The target was a phosphodiester glycosidase domain-containing protein.

Target sequence: MRRALLFLALTACLNACTPIQALEVSTPVWGGSSYTVTTLDISRDALKLYWKNPQTGQPFLRFQTLRTYLAGRGETLLFATNSGIYTPQFAPLGLHVEGGKNLTRLNNARSGPGGGNFALRPNGVFWIQGSKAGIMETDAYRDSDLTPDYAAQSGPLLVSGGQIHPEFNEGSTSFKLRSGVGVCKGGPGGKMLVKFAISASPVNFYTFATFFRDALGCPDALYLDGSISALYTPDLGDGQWVNFAGMWAVTSKR

Starting nanobody, numbered sequentially along the chain: EVQLVESGGGLVQPGGSLTLSCAASGFIDNVIVMAWYRQAPGKKRELVAGILSSGNTAYMDSVKGRFTISRDNAKNSVYLQMNSLRAEDTAVYYCATSKKFPLHPDSVKAYDLWGQGTLVTVSS

Co-folded model of the target and the binder:
Amino acid sequence: MRRALLFLALTACLNACTPIQALEVSTPVWGGSSYTVTTLDISRDALKLYWKNPQTGQPFLRFQTLRTYLAGRGETLLFATNSGIYTPQFAPLGLHVEGGKNLTRLNNARSGPGGGNFALRPNGVFWIQGSKAGIMETDAYRDSDLTPDYAAQSGPLLVSGGQIHPEFNEGSTSFKLRSGVGVCKGGPGGKMLVKFAISASPVNFYTFATFFRDALGCPDALYLDGSISALYTPDLGDGQWVNFAGMWAVTSKR
Amino acid sequence: EVQLVESGGGLVQPGGSLTLSCAASGFIDNVIVMAWYRQAPGKKRELVAGILSSGNTAYMDSVKGRFTISRDNAKNSVYLQMNSLRAEDTAVYYCATSKKFPLHPDSVKAYDLWGQGTLVTVSS
Repeated sequence: MRRALLFLALTACLNACTPIQALEVSTPVWGGSSYTVTTLDISRDALKLYWKNPQTGQPFLRFQTLRTYLAGRGETLLFATNSGIYTPQFAPLGLHVEGGKNLTRLNNARSGPGGGNFALRPNGVFWIQGSKAGIMETDAYRDSDLTPDYAAQSGPLLVSGGQIHPEFNEGSTSFKLRSGVGVCKGGPGGKMLVKFAISASPVNFYTFATFFRDALGCPDALYLDGSISALYTPDLGDGQWVNFAGMWAVTSKR
Repeated sequence: EVQLVESGGGLVQPGGSLTLSCAASGFIDNVIVMAWYRQAPGKKRELVAGILSSGNTAYMDSVKGRFTISRDNAKNSVYLQMNSLRAEDTAVYYCATSKKFPLHPDSVKAYDLWGQGTLVTVSS
């Protein structure tokens, strides 16, 4: 029985050449809170960034609109989430890169009174270039020669080089629903993985950052938003609590 | 043991209005979401409207513009104002709450606590 399954699996892999991981979704518990985690391998999963519908010139706003657009192009939406903090007019607050083009500029402003979470330096950029992904602090990104295919600026950084953001207080009572992205260890052959996480309960920044660093094994992680804890998968459907500006999405061709 | 109790159901003519109310029999802290579901005979339970503690709302398409959900966070009470009622709105309406954020507004299994229901009948 076991040997027959191994032979069938080997034959199927040779003949089909299909991706092994469709999308891994897990619900780990950390520090008394649960999270929904989507794990991606950028060498196999087509992670892209969307904002405006090319057909209308308007932001997609909702997963349903993006899914319908993609279906018209022969693509299936497998995953979508918010790409970061945005303006009331549904525009990215900082850098937004699609197809190698900077649609909005890197925001170099330093934090001051009333700057919100985005302005709580250090902040950073999550980027995709070829089969690689990374998170860079904003000044490091500005000074780099990186030319990503997709990138979105957000903040604060949760973890940078294994270090929790210096402004996070373990005893903070600022509890929010939170979403973030990490570049994490544990891929096949030592590859880094991309993990998106949404808290199911209010958590403070420190707990959320330790979740990425210690539970998920992510030396780098970036905050996306506290008011958006939405995830599209085919099983969950189009339901959505809030509109978004930019969206990270995984697609496949039919 | 805390219970959710719905009220405000009844018989109403097409085009009429009703307000549903739901109150907890005791205190529940950290309620993230409150929702109204409905179930017509022979059909599965479906989301009508949901509201987060932040005030964000979701509605099923067939009730948008006709129904309004609201909540009183201090009392953990949730309300459904139903206007322009139609025969297809006839159902038992259930109140539900959760201390956890449901990723999808219409995820029945995400709700921790359910009321017993109140019948709404729309008939001429």

All structures and effects described here came from a predictive model, and real binding may differ.

The first mutant carried P102A in CDR3, where the binder's proline had rested against target Trp241 and made a backbone hydrogen bond to it. Computed binding went down, so the starting design remained the parent, the best design so far. The mutant could not be placed reliably on the target. Alanine probably gave up both the proline ring's contact and its restraint on the loop.

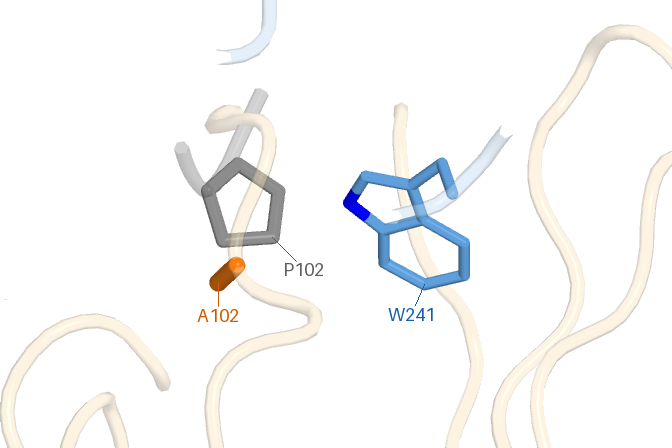
P102A laid onto the parent's pose beside target Trp241, with the old side chain gray, the new one orange and the target blue. These views use one predicted model apiece and draw its polar contacts as dashes; the text follows the consensus of the predictions, so the two can differ.

M34S and H104Y were made together. Binder Met34 in CDR1 had no consistent target contact, while His104 in CDR3 touched target Leu236, Gly237 and Gly239, hydrogen-bonding to the backbones of Leu236 and Gly239. The calculation disfavored the pair. No dependable binding mode emerged; tyrosine may have fitted this target loop poorly, or serine may have loosened the nanobody's core.

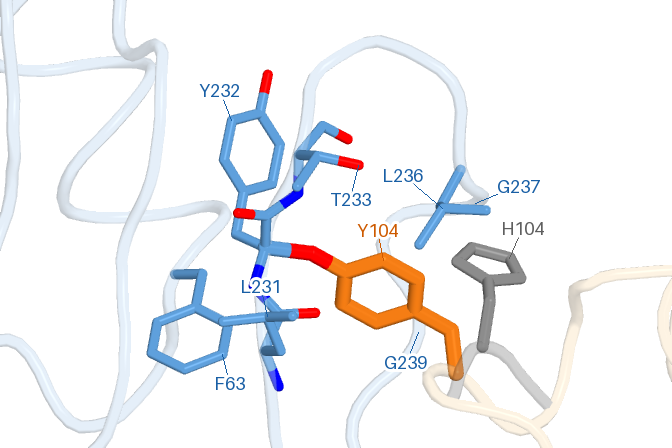
H104Y, with target residues including Leu231, Leu236, Gly237 and Gly239.

The swaps S54T in CDR2 and D106R in CDR3 changed two binder residues that lacked a regular partner on the target. This mutant was predicted to boost binding and became the parent. Thr54 now lay against target Ile228, while Arg106 made no persistent contact. Threonine's extra methyl group plausibly suited the nonpolar isoleucine, although neither swap was tested alone.

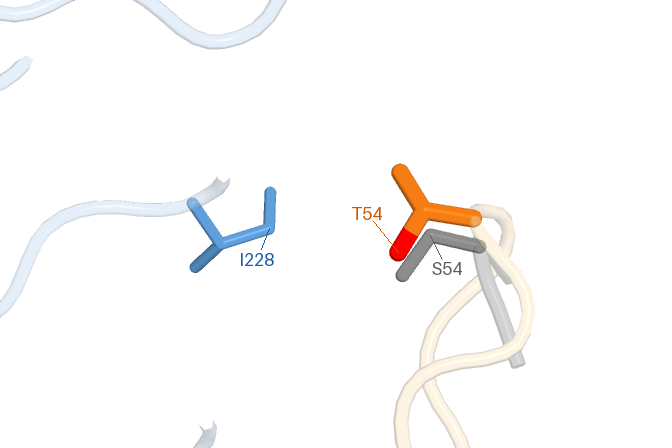
S54T beside target Ile228.

Next came F101M with P105A, both in CDR3. Binder Phe101 had sat among target Leu177, Ile198, Ala200, Ile228 and Trp241, with a backbone-to-backbone hydrogen bond to Ala200, and binder Pro105 had touched target Gly239 and Trp241. Computed binding fell steeply. The model found no convincing arrangement, perhaps because a flexible methionine filled the hydrophobic site less well, or because the loop needed its proline.

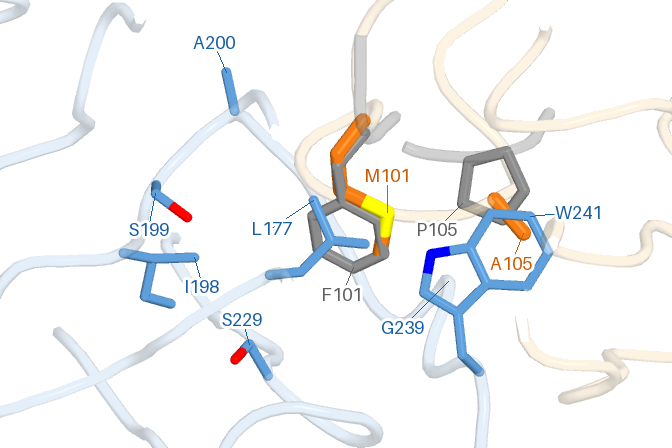
F101M and P105A, with target residues including Leu177, Ile198, Ala200, Gly239 and Trp241.

Another mutant combined V33N in CDR1 with T54M. Binder Val33 had contacted target Trp241, and binder Thr54 had contacted target Ile228. Together the swaps were expected to reduce affinity greatly. Their contacts could not be assigned, but a polar amide beside the tryptophan or a longer side chain beside the isoleucine could have been responsible.

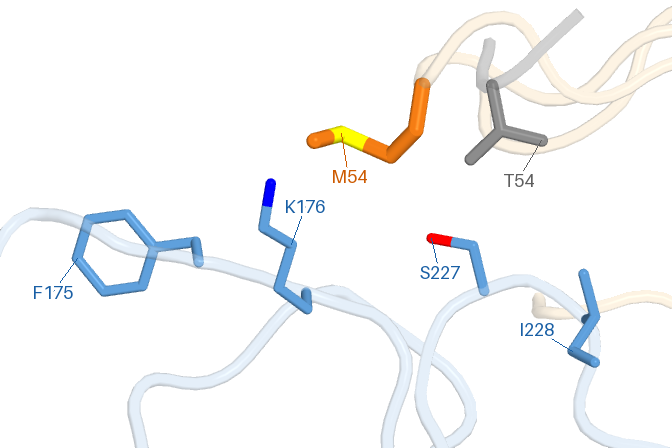
T54M near target Phe175, Lys176, Ser227 and Ile228.

H104Y was then made alone. In this parent, binder His104 lay against target Leu236 and Gly237 and hydrogen-bonded to the Leu236 backbone. The swap was strongly disfavored by the calculation, and the binder's position became uncertain. Tyrosine carries its hydrogen-bonding group much farther out than histidine, and probably could not meet the same backbone without crowding it.

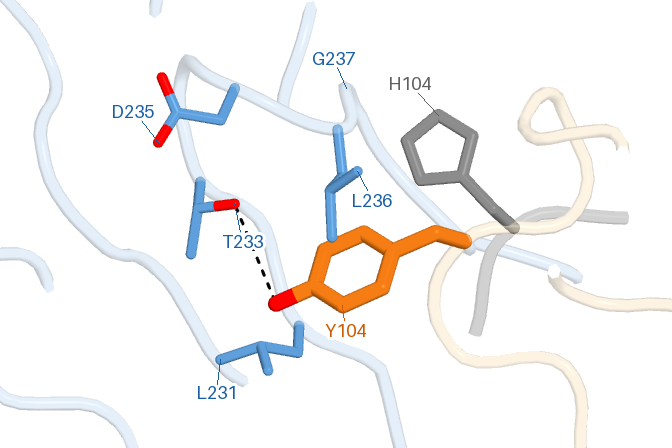
H104Y among target Leu231, Thr233, Asp235, Leu236 and Gly237.

H104M replaced the same binder histidine, the partner of target Leu236 and Gly237. It was predicted to diminish binding sharply, and it yielded no trustworthy complex. Methionine is flexible but its side chain cannot donate a hydrogen bond, which suggested that filling the space was not enough here.

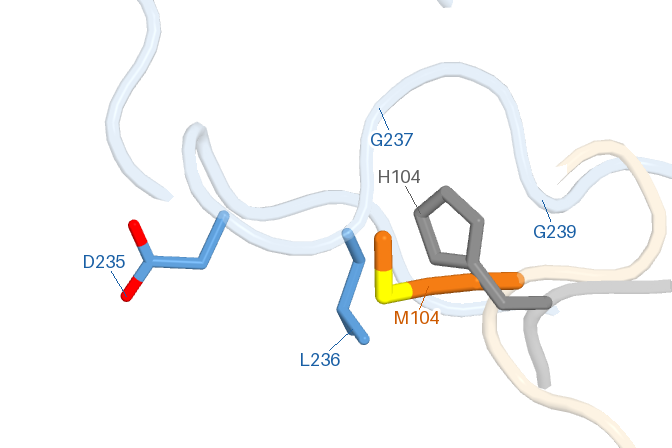
H104M beside target Asp235, Leu236, Gly237 and Gly239.

I51W was paired with F101Y. Binder Ile51 in CDR2 had only grazed target Trp241, whereas Phe101 occupied the hydrophobic site around target Leu177, Ile198 and Ala200. Computed binding went down by a wide margin, with no well-defined placement of the binder. Burying a tyrosine hydroxyl among nonpolar groups may have been costly, though the added bulk at position 51 could also have contributed.

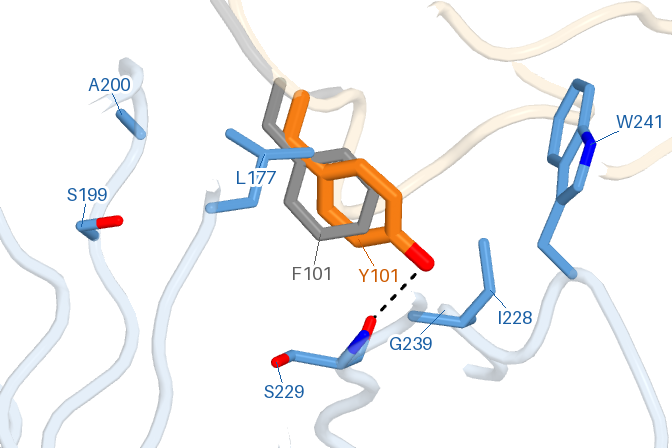
F101Y, with target residues including Leu177, Ala200, Ile228 and Trp241.

The swaps L52Q and F101I altered that same phenylalanine along with binder Leu52, a CDR2 residue resting on target Ile228 and Trp241. A large reduction in affinity was expected. The model gave no reliable view of the new contacts. Glutamine brought polarity to a nonpolar patch and isoleucine lacked the flat aromatic ring, so either might have weakened the fit.

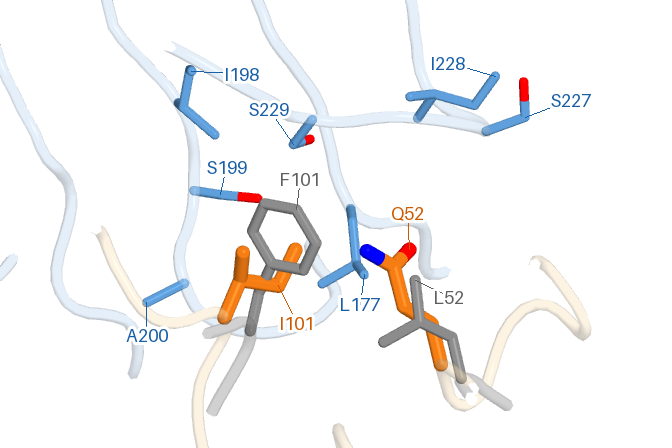
F101I and L52Q, with target residues including Leu177, Ile198, Ala200 and Ile228.

With H104N, the binder histidine contacting target Leu236 and Gly237 became asparagine. The calculation favored this mutant, which became the parent. Asn104 kept the hydrogen bond to the Leu236 backbone and touched target Leu236 and Gly239, while binder Thr54 lost its contact with target Ile228. Asparagine can donate a hydrogen bond at about histidine's reach with less bulk, so a preference for a compact donor would also account for the tyrosine and methionine results.

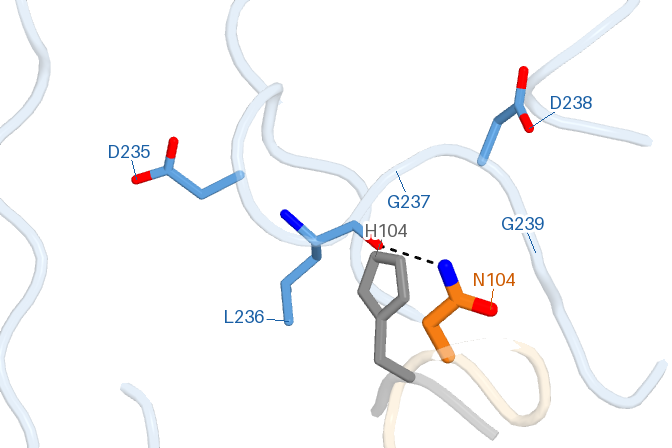
H104N beside the target loop from Asp235 to Gly239.

S53Y changed a CDR2 serine that had made no lasting contact with the target. Computed binding went up, and the swap was carried forward. Binder Tyr53 reached target Leu177 and Pro202; elsewhere, binder Pro105 gained contact with target Gly239, and binder Asn56 drew back from target Ile228. The aromatic ring probably covered nonpolar surface that serine was too short to reach.

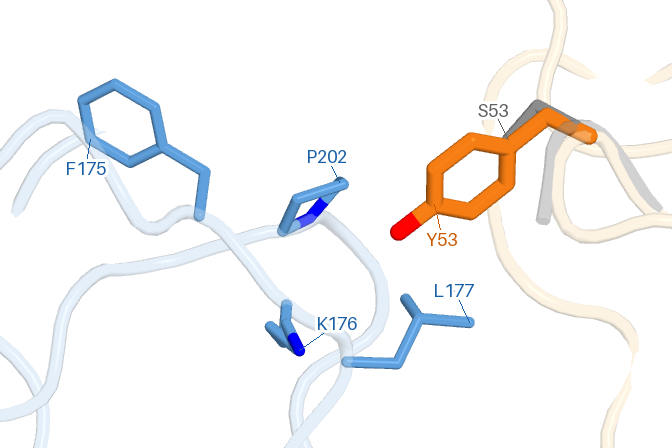
S53Y with target Phe175, Lys176, Leu177 and Pro202.

G50T added a side chain where binder Gly50 had just brushed target Trp241. This was predicted to diminish binding severely. Thr50 did contact Trp241, and binder Arg106 gained a hydrogen bond to the backbone of target Asp238. However, binder Val33 parted from Trp241, and binder Leu52 and Phe101 both lost target Ile228. The threonine seemed to act as a wedge, making its own contact at the expense of established ones.

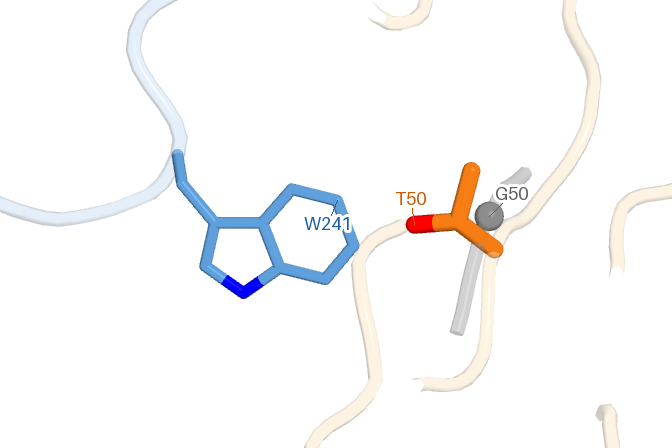
G50T beside target Trp241.

L103W enlarged a CDR3 leucine that had nestled among target Thr36, Ile198, Leu231 and Leu236. The calculation heavily disfavored it. Binder Trp103 kept target Ile198 and Leu231 but exchanged Thr36 and Leu236 for Ser199 and Ser229, and binder Phe101 lost its contact with Ile198. The indole was apparently too large to sit as leucine had, and disturbed its neighbor.

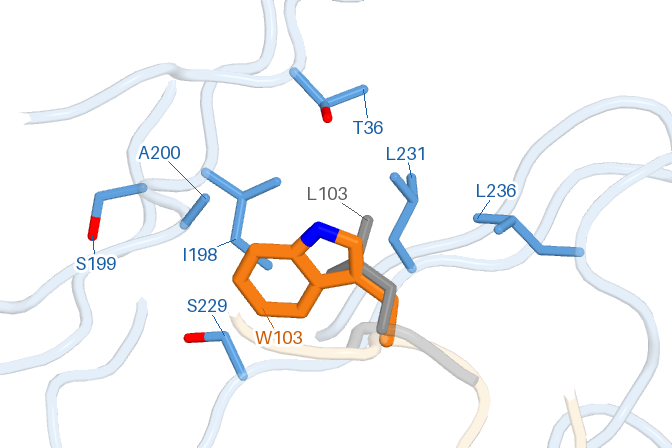
L103W, with target residues including Thr36, Ile198, Ser199, Ser229, Leu231 and Leu236.

N56V and A58L were introduced together in CDR2. Binder Asn56 had only skimmed target Ile228, Trp241 and Val242, and binder Ala58 had rested on Trp241. The pair was expected to enhance affinity, and both swaps passed into the parent. Val56 settled against Ile228 and Trp241, and Leu58 against Trp241. In the binder's CDR3, Pro102 lost its hydrogen bond to Trp241, while Asn104 and Pro105 lost contact with target Gly239 and Gln240, respectively. Fuller hydrophobic packing likely outweighed these losses, but each swap's share was unknown.

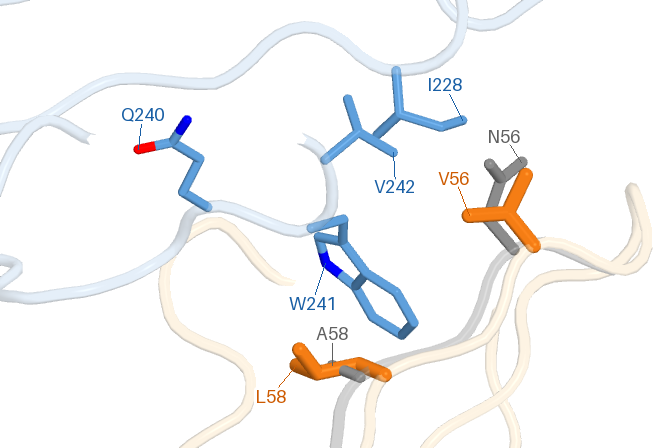
N56V and A58L with target Ile228, Gln240, Trp241 and Val242.

N104H restored histidine where binder Asn104 had touched target Leu236 and hydrogen-bonded to its backbone. Computed binding dropped markedly. His104 still touched Leu236 but made no hydrogen bond, binder Leu103 lost Leu236, and binder Phe101 gained target Ser229. Histidine had formed that bond in earlier designs, so its larger ring may have been harder to accommodate in the remodelled interface.

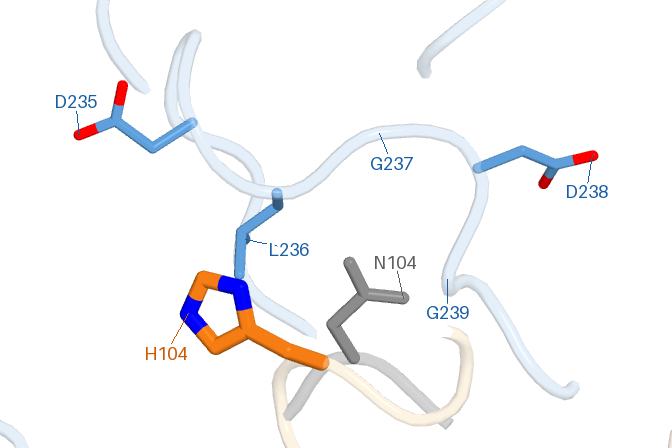
N104H beside the target loop from Asp235 to Gly239.

I51W was made on its own, at the binder isoleucine that lightly touched target Trp241. It was expected to reduce affinity, and the parent was retained. Trp51 had the same marginal contact, so the interface did not explain the result. The larger side chain may have strained the nanobody's own packing.

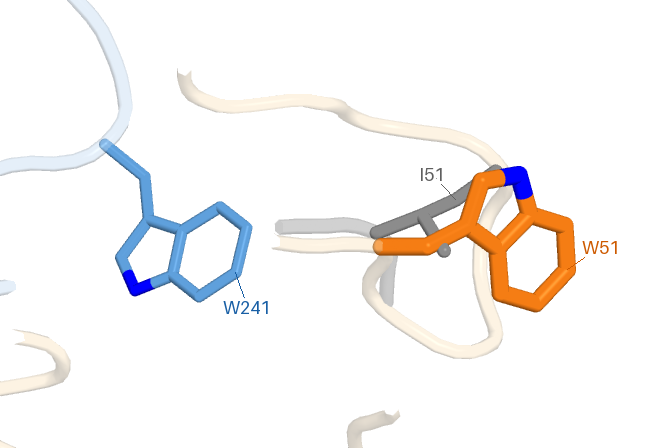
I51W beside target Trp241.

The best design overall carried S53Y, S54T, N56V, A58L, H104N and D106R, which together were predicted to boost binding greatly over the start. Its interface was modelled with confidence, and in it binder Arg106 formed a salt bridge with target Asp238 and a hydrogen bond to that residue's backbone.

Final sequence: EVQLVESGGGLVQPGGSLTLSCAASGFIDNVIVMAWYRQAPGKKRELVAGILYTGVTLYMDSVKGRFTISRDNAKNSVYLQMNSLRAEDTAVYYCATSKKFPLNPRSVKAYDLWGQGTLVTVSS

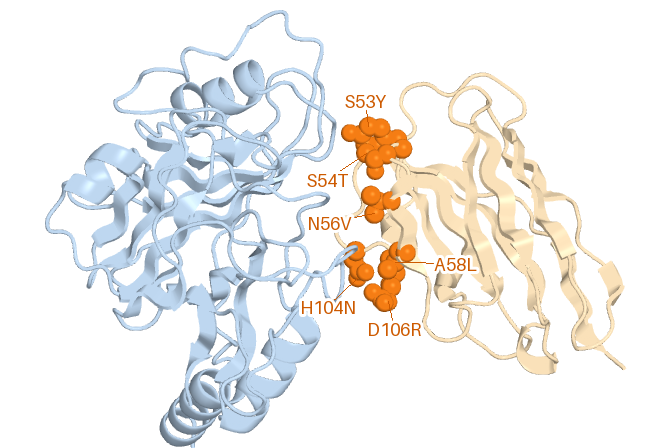
The whole final complex, with the target pale blue, the binder pale orange and the side chains that differ from the start as orange spheres.

The predictions favored a largely hydrophobic interface with closely matched side-chain sizes. In the binder's CDR3, they favored keeping Phe101 in the site around target Leu177, Ile198 and Ala200, Leu103 against target Thr36, Ile198, Leu231 and Leu236, and Pro102 and Pro105 beside target Trp241. Nonpolar binder residues at 33, 52, 56 and 58 completed the cover of that tryptophan and target Ile228, and an aromatic ring at 53 extended the interface over target Leu177 and Pro202. At binder position 104, the preference was for a compact hydrogen-bond donor to the target's Leu236 backbone, with asparagine the best tried. Arginine at 106 complemented target Asp238, though its separate value was untested.

The calculation disfavored tyrosine or methionine at binder position 104, tryptophan at 51 or 103, threonine in place of Gly50, and alanine in place of Pro102. Mutants that replaced Phe101 or made 33 or 52 polar were also disfavored, although each carried a second swap. Added bulk tended to be favored where it reached uncovered nonpolar surface, and disfavored where it displaced the central hydrophobic contacts.